The antibody Fv studied here covers a patch of helices and loop on a carrier domain-containing protein from Alphaproteobacteria. Exposed leucine, methionine and isoleucine side chains make part of this surface hydrophobic, while aspartates and glutamates form an acidic stretch beside them.

Target sequence: MDRAEVDTRIRTIIEPFNKKGVEITDATTFQNDLEFDSLTVMDFVAEIEDEFDIIISMNQQAEIENYGQLVDAVTKMASD

Starting design: VH: EVQLQESGPSLVKPSQTLSLTCSVTGDIKKTRAWSWIRKFPGNKLEYMGYIEGKDKTGYHPSLKSRISITRDTSKNQHYLQLSSVTTEDTATYYCANYHLTYWGEGTLVTVSA VL: DIVLTQSPATLSVTPGDSVSLSCRASQSILIFLHWYQQKSHESPRLLIKYAFGLESGIPSRFSGSGSGTDFTLSINSVETEDFGMYFCQQSAEDIYTFGGGTKLEIK

Binder residues carry the prefix H: for the heavy chain or L: for the light chain, and target residues carry none. Numbering is sequential along each chain shown. All structures and binding effects described here are predicted by computation, and none is measured in a laboratory.

At the outset, the light chain covers Leu39, Met42 and Met58, and the heavy chain meets the stretch from Ala46 to Ile55. Each trial makes replacements in the baseline, the best design so far.

## Trial 1: H:Gly53Lys

H:Gly53, in CDR-H2, hydrogen-bonds to Asp53 through its backbone. With lysine in its place, modelled binding moves sharply downward from the starting baseline. The variant has no reliable placement on the target, so contacts cannot explain the loss.

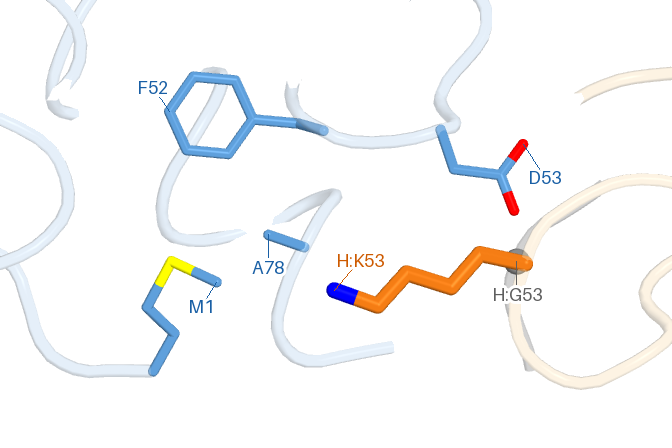
H:Gly53Lys near Phe52, Asp53 and Ala78, with the old residue in gray, the new side chain in orange and target residues in blue. Only one of the repeated predictions is pictured each time, with dashes for its possible hydrogen bonds; the text goes by what most predictions agree on, which may be fewer bonds.

## Trial 2: H:Tyr50Phe and L:Tyr50Lys

H:Tyr50 in CDR-H2 rests on Ile55, and L:Tyr50 in CDR-L2 lies against Leu39 and Met42. The prediction marks their joint replacement as strongly affinity-lowering. No dependable pose emerges. A charge facing leucine and methionine is plausibly costly, but the two effects cannot be separated.

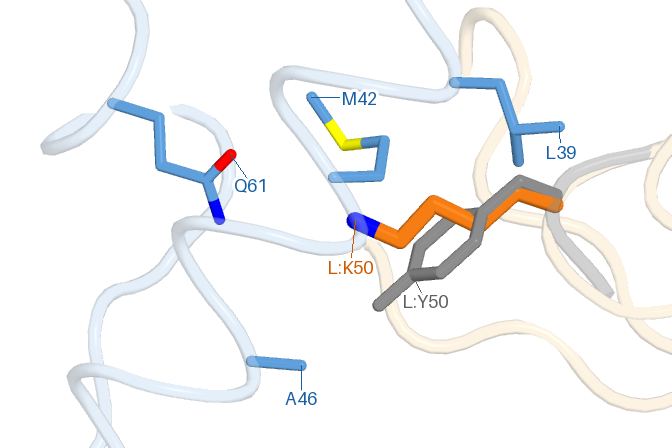
L:Tyr50Lys near Leu39 and Met42, with the variant laid onto the earlier pose.

## Trial 3: H:Glu52Met and H:His99Arg

H:Glu52 touches Ile55 and hydrogen-bonds to its backbone. H:His99, in CDR-H3, contacts Ala46 and hydrogen-bonds to Glu49 and Asp50. The replacements are predicted to make a far better binder, which becomes the baseline.

H:Met52 lies against Ile54 and Ile55, while H:Arg99 forms salt bridges with Glu49 and Asp50 and hydrogen-bonds to the Ala46 backbone. L:Asp94 gains contact with Ile55, although Asp53 loses its salt bridge to H:Arg71 and its backbone-to-backbone bond with H:Gly53. Removing a negative charge and adding a positive one probably both suit this acidic surface, but neither change is isolated.

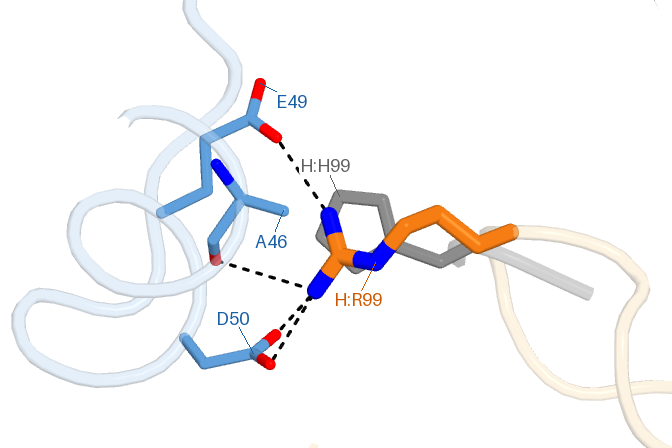
H:His99Arg with Ala46, Glu49 and Asp50.

## Trial 4: H:Gly53Pro

In the new baseline, H:Gly53 retains a backbone hydrogen bond to Asp53. Per the model, binding moves downward with proline. The ring touches Asp53 and H:Arg32 gains a salt bridge to it, but the hydrogen bond disappears. Proline lacks an amide hydrogen and restricts the backbone, either of which may matter here.

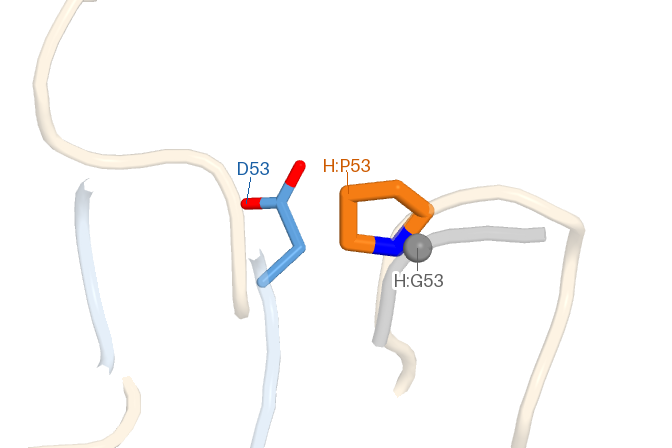
H:Gly53Pro beside Asp53.

## Trial 5: L:Tyr50Phe and L:Phe52Leu

Both original CDR-L2 rings cover Leu39, and L:Tyr50 also reaches Met42. The variant is computed to be affinity-lowering. L:Phe50 keeps the tyrosine's partners, whereas L:Leu52 only grazes Leu39, and H:Arg99 loses its bond to the Ala46 backbone. Poorer coverage of Leu39 is a likely cost, though the missing hydroxyl may contribute.

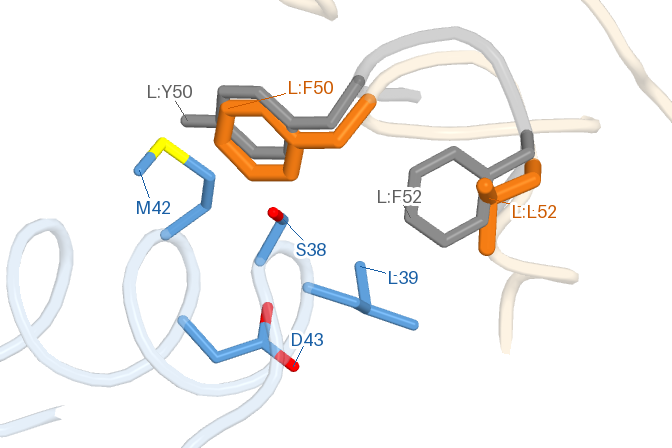
L:Tyr50Phe and L:Phe52Leu with Ser38, Leu39, Met42 and Asp43.

## Trial 6: H:Gly53Arg and L:Phe32Leu

H:Gly53 bonds to Asp53, while L:Phe32 in CDR-L1 sits among Met42, Met58 and Gln61. Against the baseline, the pair is predicted to leave a poorer binder. H:Arg53 adds hydrogen bonds to the backbones of Asp53, Met77 and Asp80, but L:Leu32 holds only Met58, and L:Asp94 leaves Ile55. The added bonds may not repay the lost packing.

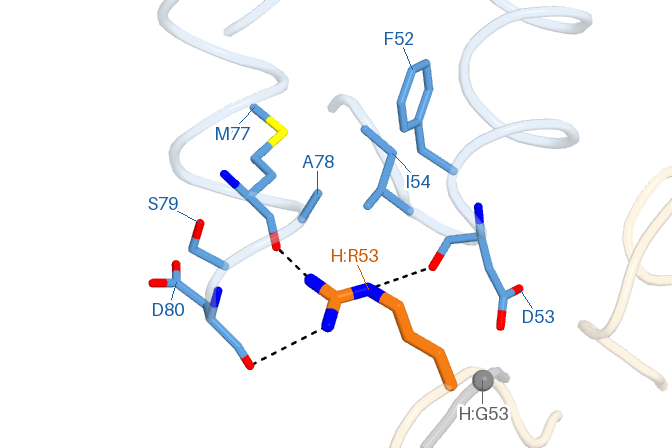
H:Gly53Arg with Asp53, Met77, Ala78 and Asp80.

## Trial 7: H:Lys30Tyr and L:Tyr50Ile

In the baseline, H:Lys30 of CDR-H1 forms a salt bridge with Glu47, and L:Tyr50 covers Leu39 and Met42. Modelled binding moves downward after these replacements. H:Tyr30 merely brushes Asp50. L:Ile50 keeps the old partners and adds Ser38, but neighbouring L:Lys49 loses its salt bridge with Asp43, and L:Phe32 leaves Met42. Lost charge pairing or rearranged packing could be responsible.

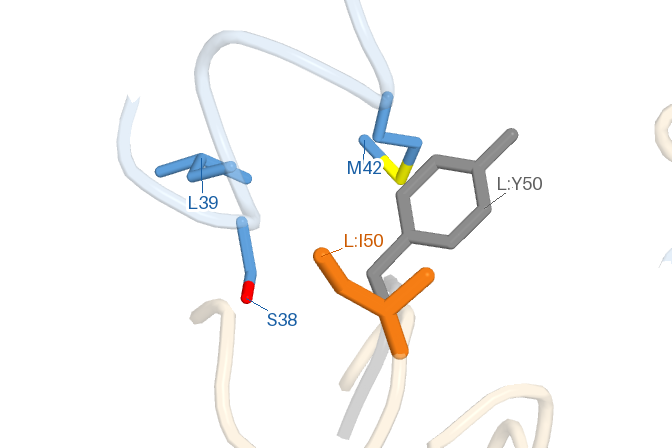
L:Tyr50Ile with Ser38, Leu39 and Met42.

## Trial 8: H:Lys30Asn and L:Phe32Thr

Small polar residues replace the lysine paired with Glu47 and the ring touching Met42, Met58 and Gln61. The prediction classes this variant as affinity-lowering. H:Asn30 scarcely reaches Asp50 and Glu51, L:Thr32 retains only Met42, and L:Ala92 loses Met58. Threonine is probably too short to fill the ring's space, although the heavy chain also loses contacts.

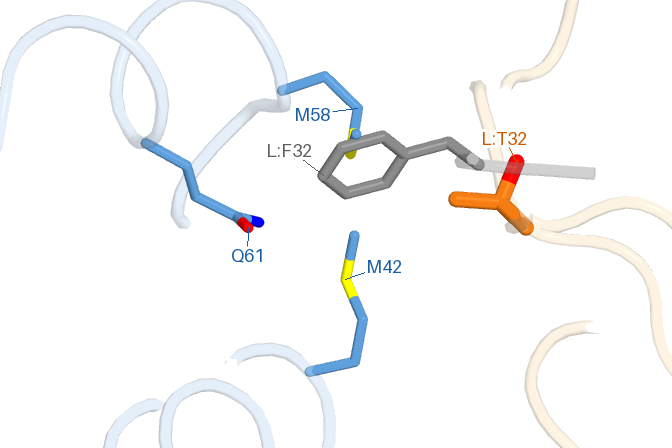
L:Phe32Thr with Met42, Met58 and Gln61.

## Trial 9: L:Ile29Thr

L:Ile29, in CDR-L1, makes only glancing contact with Met58. Threonine here is expected to give a poorer binder than the baseline. The glancing contact persists, but L:Ile31 loses Ser38. The isoleucine may therefore act indirectly, by supporting the shape of its loop.

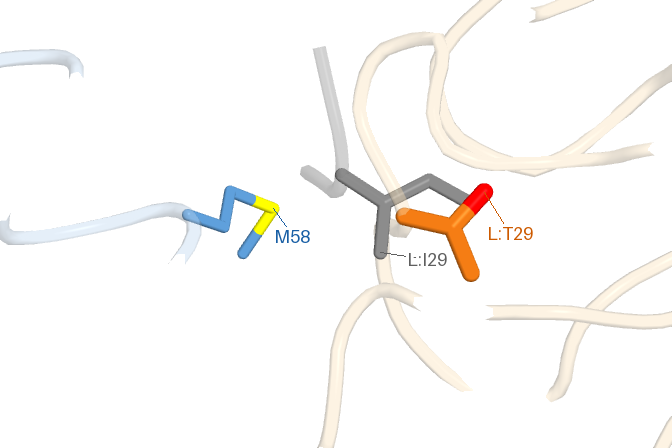
L:Ile29Thr near Met58.

## Trial 10: H:Met52Leu and L:Phe32Arg

H:Met52 lies against Ile54 and Ile55, and L:Phe32 against Met42, Met58 and Gln61. Per the model, binding moves upward, and both replacements enter the baseline.

H:Leu52 contacts Asp53 and Ile55, and the H:Lys54 backbone gains a bond to Asp53. L:Arg32 still touches both methionines while hydrogen-bonding to Gln61 and the Ile56 backbone. Unlike leucine or threonine at this light-chain position, arginine seems long enough to preserve packing and reach polar partners, though the gain belongs to the pair.

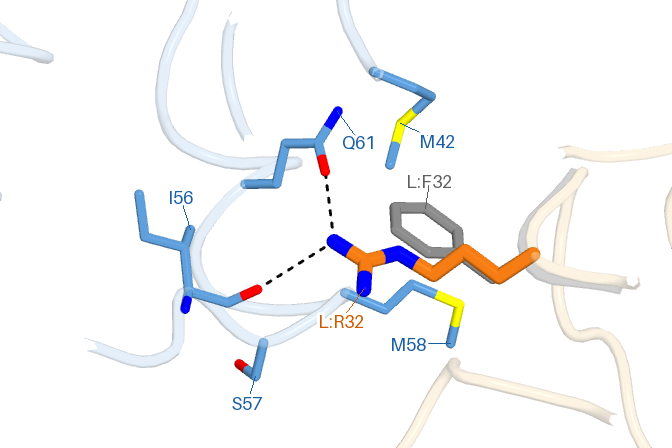
L:Phe32Arg with Met42, Ile56, Met58 and Gln61.

## Trial 11: H:Gly53Lys and H:Tyr98Arg

H:Gly53 bonds to Asp53, and H:Tyr98 in CDR-H3 rests on Ile55. Their replacement is modelled as affinity-lowering. The new residues keep those contacts, but H:Arg32 loses its hydrogen bonds to the backbones of Asp50 and Glu51. Extra positive charge apparently does not suffice, even on an acidic target, when neighbouring bonds are disturbed.

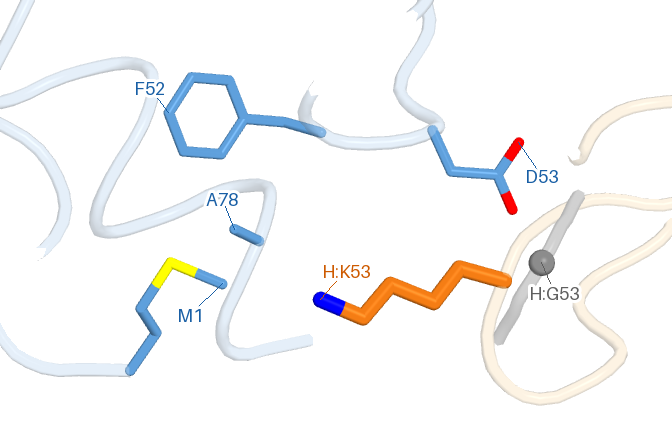
H:Gly53Lys near Phe52, Asp53 and Ala78, with the old binder laid onto the new pose.

## Trial 12: H:Lys30Tyr and H:Arg99Lys

H:Lys30 pairs with Glu47, while H:Arg99 pairs with Glu49 and Asp50 and bonds to the Ala46 backbone. The replacements are predicted to leave binding about unchanged, and the baseline stays. H:Lys99 keeps the salt bridges without the backbone bond, and H:Tyr30 only skims Asp50. Unless opposing effects cancel, charge is what matters at H:99 and the Glu47 bridge is dispensable. That would point to L:Tyr50Ile as the cost in trial 7.

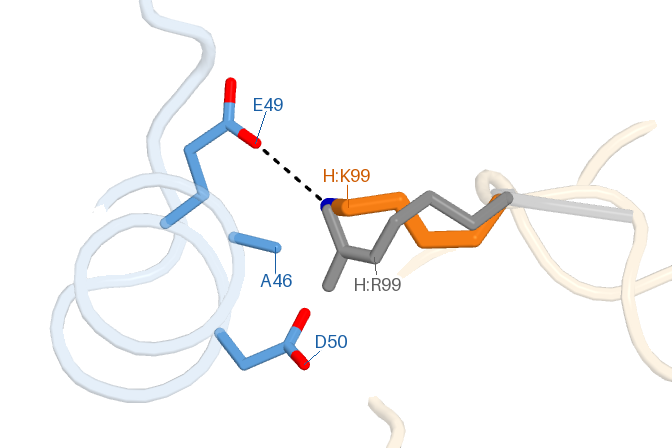
H:Arg99Lys with Ala46, Glu49 and Asp50.

## Trial 13: H:Ile28Pro

H:Ile28, in CDR-H1, has no lasting contact with the target. Computed binding moves upward with proline, and this variant becomes the baseline.

Proline makes no steady contact either. However, H:Arg32 now lies against Asp53 and forms a salt bridge with it, and H:Leu52 reaches Ile54. The H:Lys30 bridge to Glu47 is lost, as are the backbone bonds from H:Gly53 and H:Lys54 to Asp53. Proline may favor a loop shape that presents H:Arg32 better.

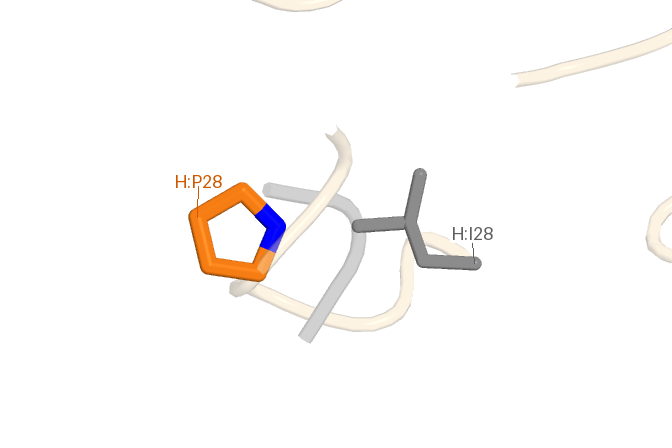
H:Ile28Pro, with the old binder laid onto the new pose and no target residue close enough to draw.

## Trial 14: H:Gly53Gln and H:Arg99Lys

H:Gly53 now only grazes Asp53, while H:Arg99 still engages Ala46, Glu49 and Asp50. The prediction marks this variant as strongly affinity-lowering. H:Lys99 keeps the salt bridges and H:Gln53 bonds to the target's Phe52 backbone, but H:Arg32 loses its bonds to the Asp50 and Glu51 backbones, and H:Leu52 leaves Ile54. Since lysine appears tolerated in trial 12, glutamine is the likelier cause.

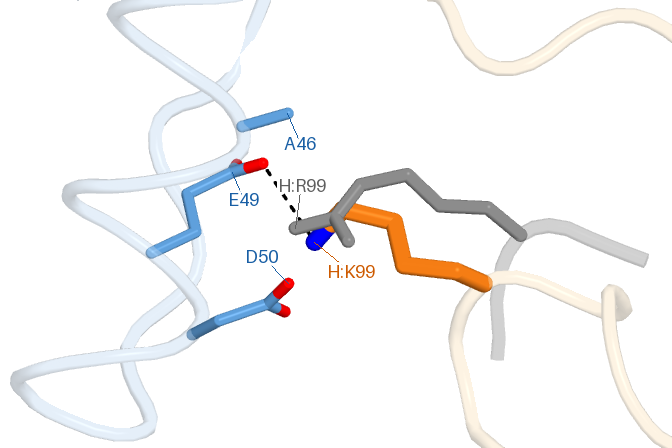
H:Arg99Lys beside Ala46, Glu49 and Asp50.

## Trial 15: H:Arg99Ile and L:Tyr50Arg

H:Arg99 faces acidic Glu49 and Asp50, and L:Tyr50 faces hydrophobic Leu39 and Met42. Against the baseline, the replacements are predicted to leave a far poorer binder. The pose changes, with H:Ile99 against Asp53, Ile54 and Ile55, and L:Arg50 taking over the salt bridges to Glu49 and Asp50. This suggests that the new side chains are mismatched to the original arrangement.

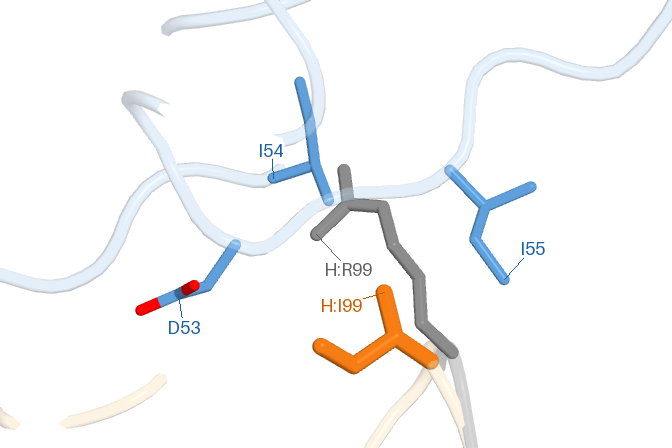
H:Arg99Ile with Asp53, Ile54 and Ile55, the old binder laid onto the new pose.

## Trial 16: H:Gly53Asn

Asparagine replaces the glycine that lightly touches Asp53. Modelled binding falls steeply. H:Asn53 presses against Asp53, while H:Arg32 loses its bonds to the Asp50 and Glu51 backbones and H:Leu52 loses Ile54. These losses match trial 14 and now follow a single replacement, suggesting that a side chain here displaces neighbouring contacts.

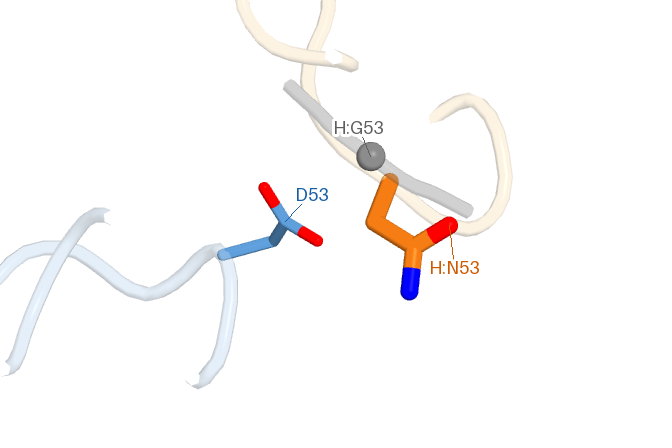
H:Gly53Asn beside Asp53.

## Trial 17: H:Leu52Ile and L:Gly53Ala

H:Leu52 covers Ile54 and Ile55, and L:Gly53 in CDR-L2 just reaches Leu39. The pair is computed to be affinity-lowering. H:Ile52 keeps both partners and L:Ala53 settles against Leu39, but H:Arg32 loses its Glu51 backbone bond and its packing against Asp53. Either change in shape might shift the fit enough to unsettle that arginine.

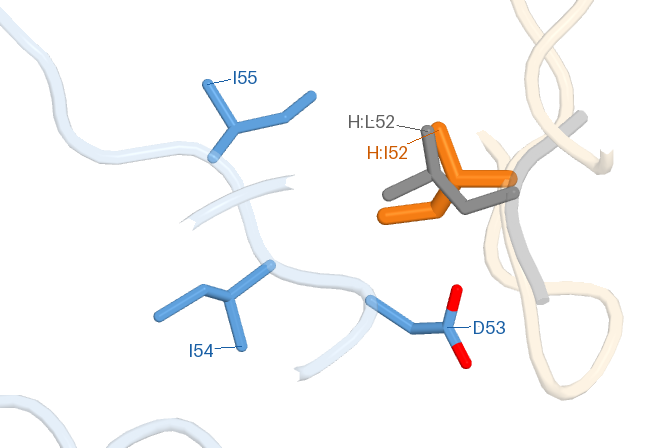
H:Leu52Ile with Asp53, Ile54 and Ile55.

## Trial 18: L:Ile31Ser

L:Ile31, in CDR-L1, makes only marginal contact with Ser38 and Met42. Serine is predicted to leave a poorer binder than the baseline. It has no steady target contact, although L:Arg32 gains contact with Met42. Even loose hydrophobic cover may be useful here, but the contacts explain little.

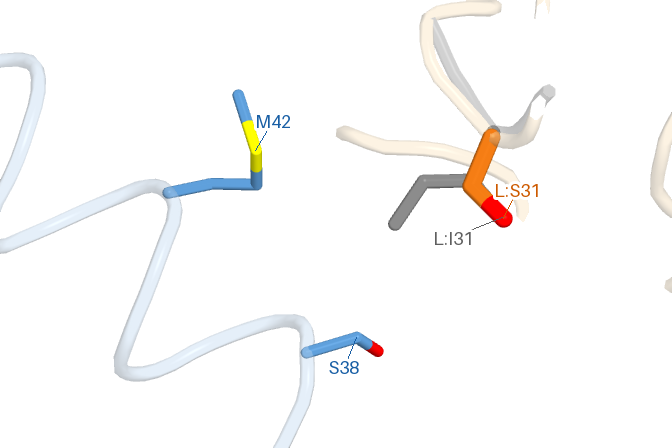
L:Ile31Ser near Ser38 and Met42.

## The resulting design

The best design overall is the baseline from trial 13. It differs from the start by H:Ile28Pro, H:Glu52Leu, H:His99Arg and L:Phe32Arg, and is predicted to bind far better, with a confidently modelled interface.

Final design: VH: EVQLQESGPSLVKPSQTLSLTCSVTGDPKKTRAWSWIRKFPGNKLEYMGYILGKDKTGYHPSLKSRISITRDTSKNQHYLQLSSVTTEDTATYYCANYRLTYWGEGTLVTVSA VL: DIVLTQSPATLSVTPGDSVSLSCRASQSILIRLHWYQQKSHESPRLLIKYAFGLESGIPSRFSGSGSGTDFTLSINSVETEDFGMYFCQQSAEDIYTFGGGTKLEIK

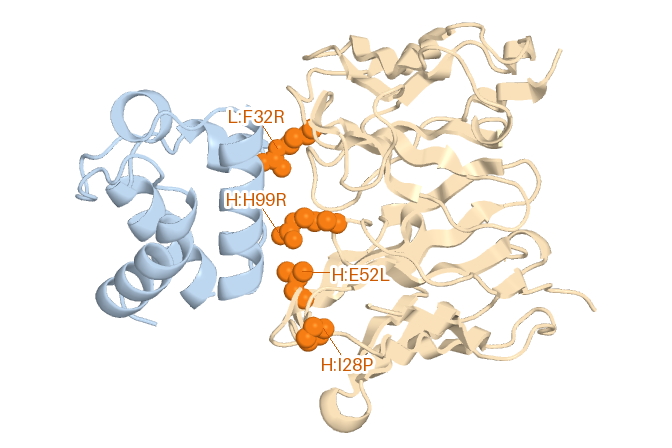
The whole final complex, with the target in pale blue, the binder in pale orange and side chains that differ from the start as orange spheres.

## What the target asks of a binder

Along the acidic stretch, the predictions favor well-placed positive charges. Arginine at H:99, or apparently lysine, pairs with Glu49 and Asp50, and L:Lys49 pairs with Asp43. H:Arg32 engages Asp53 and the Asp50 and Glu51 backbones, and proline at H:28 seems to help position it.

Elsewhere they favor hydrophobic cover: H:Leu52, H:Tyr50 and H:Tyr98 around Ile55, aromatic L:Tyr50 and L:Phe52 over Leu39, and L:Leu30 and L:Ala92 against Met58. At L:32, arginine appears to suit the mixed surface by lying against Met58 while hydrogen-bonding to Gln61.

The predictions argue against replacing H:Gly53, since every variant that does so fares worse, and against small polar residues at L:29 and L:31. Paired replacements also caution against charge at L:50 and smaller side chains at L:32 or L:52. Above all, they disfavor gaining a local contact at the expense of those that neighbouring residues already make.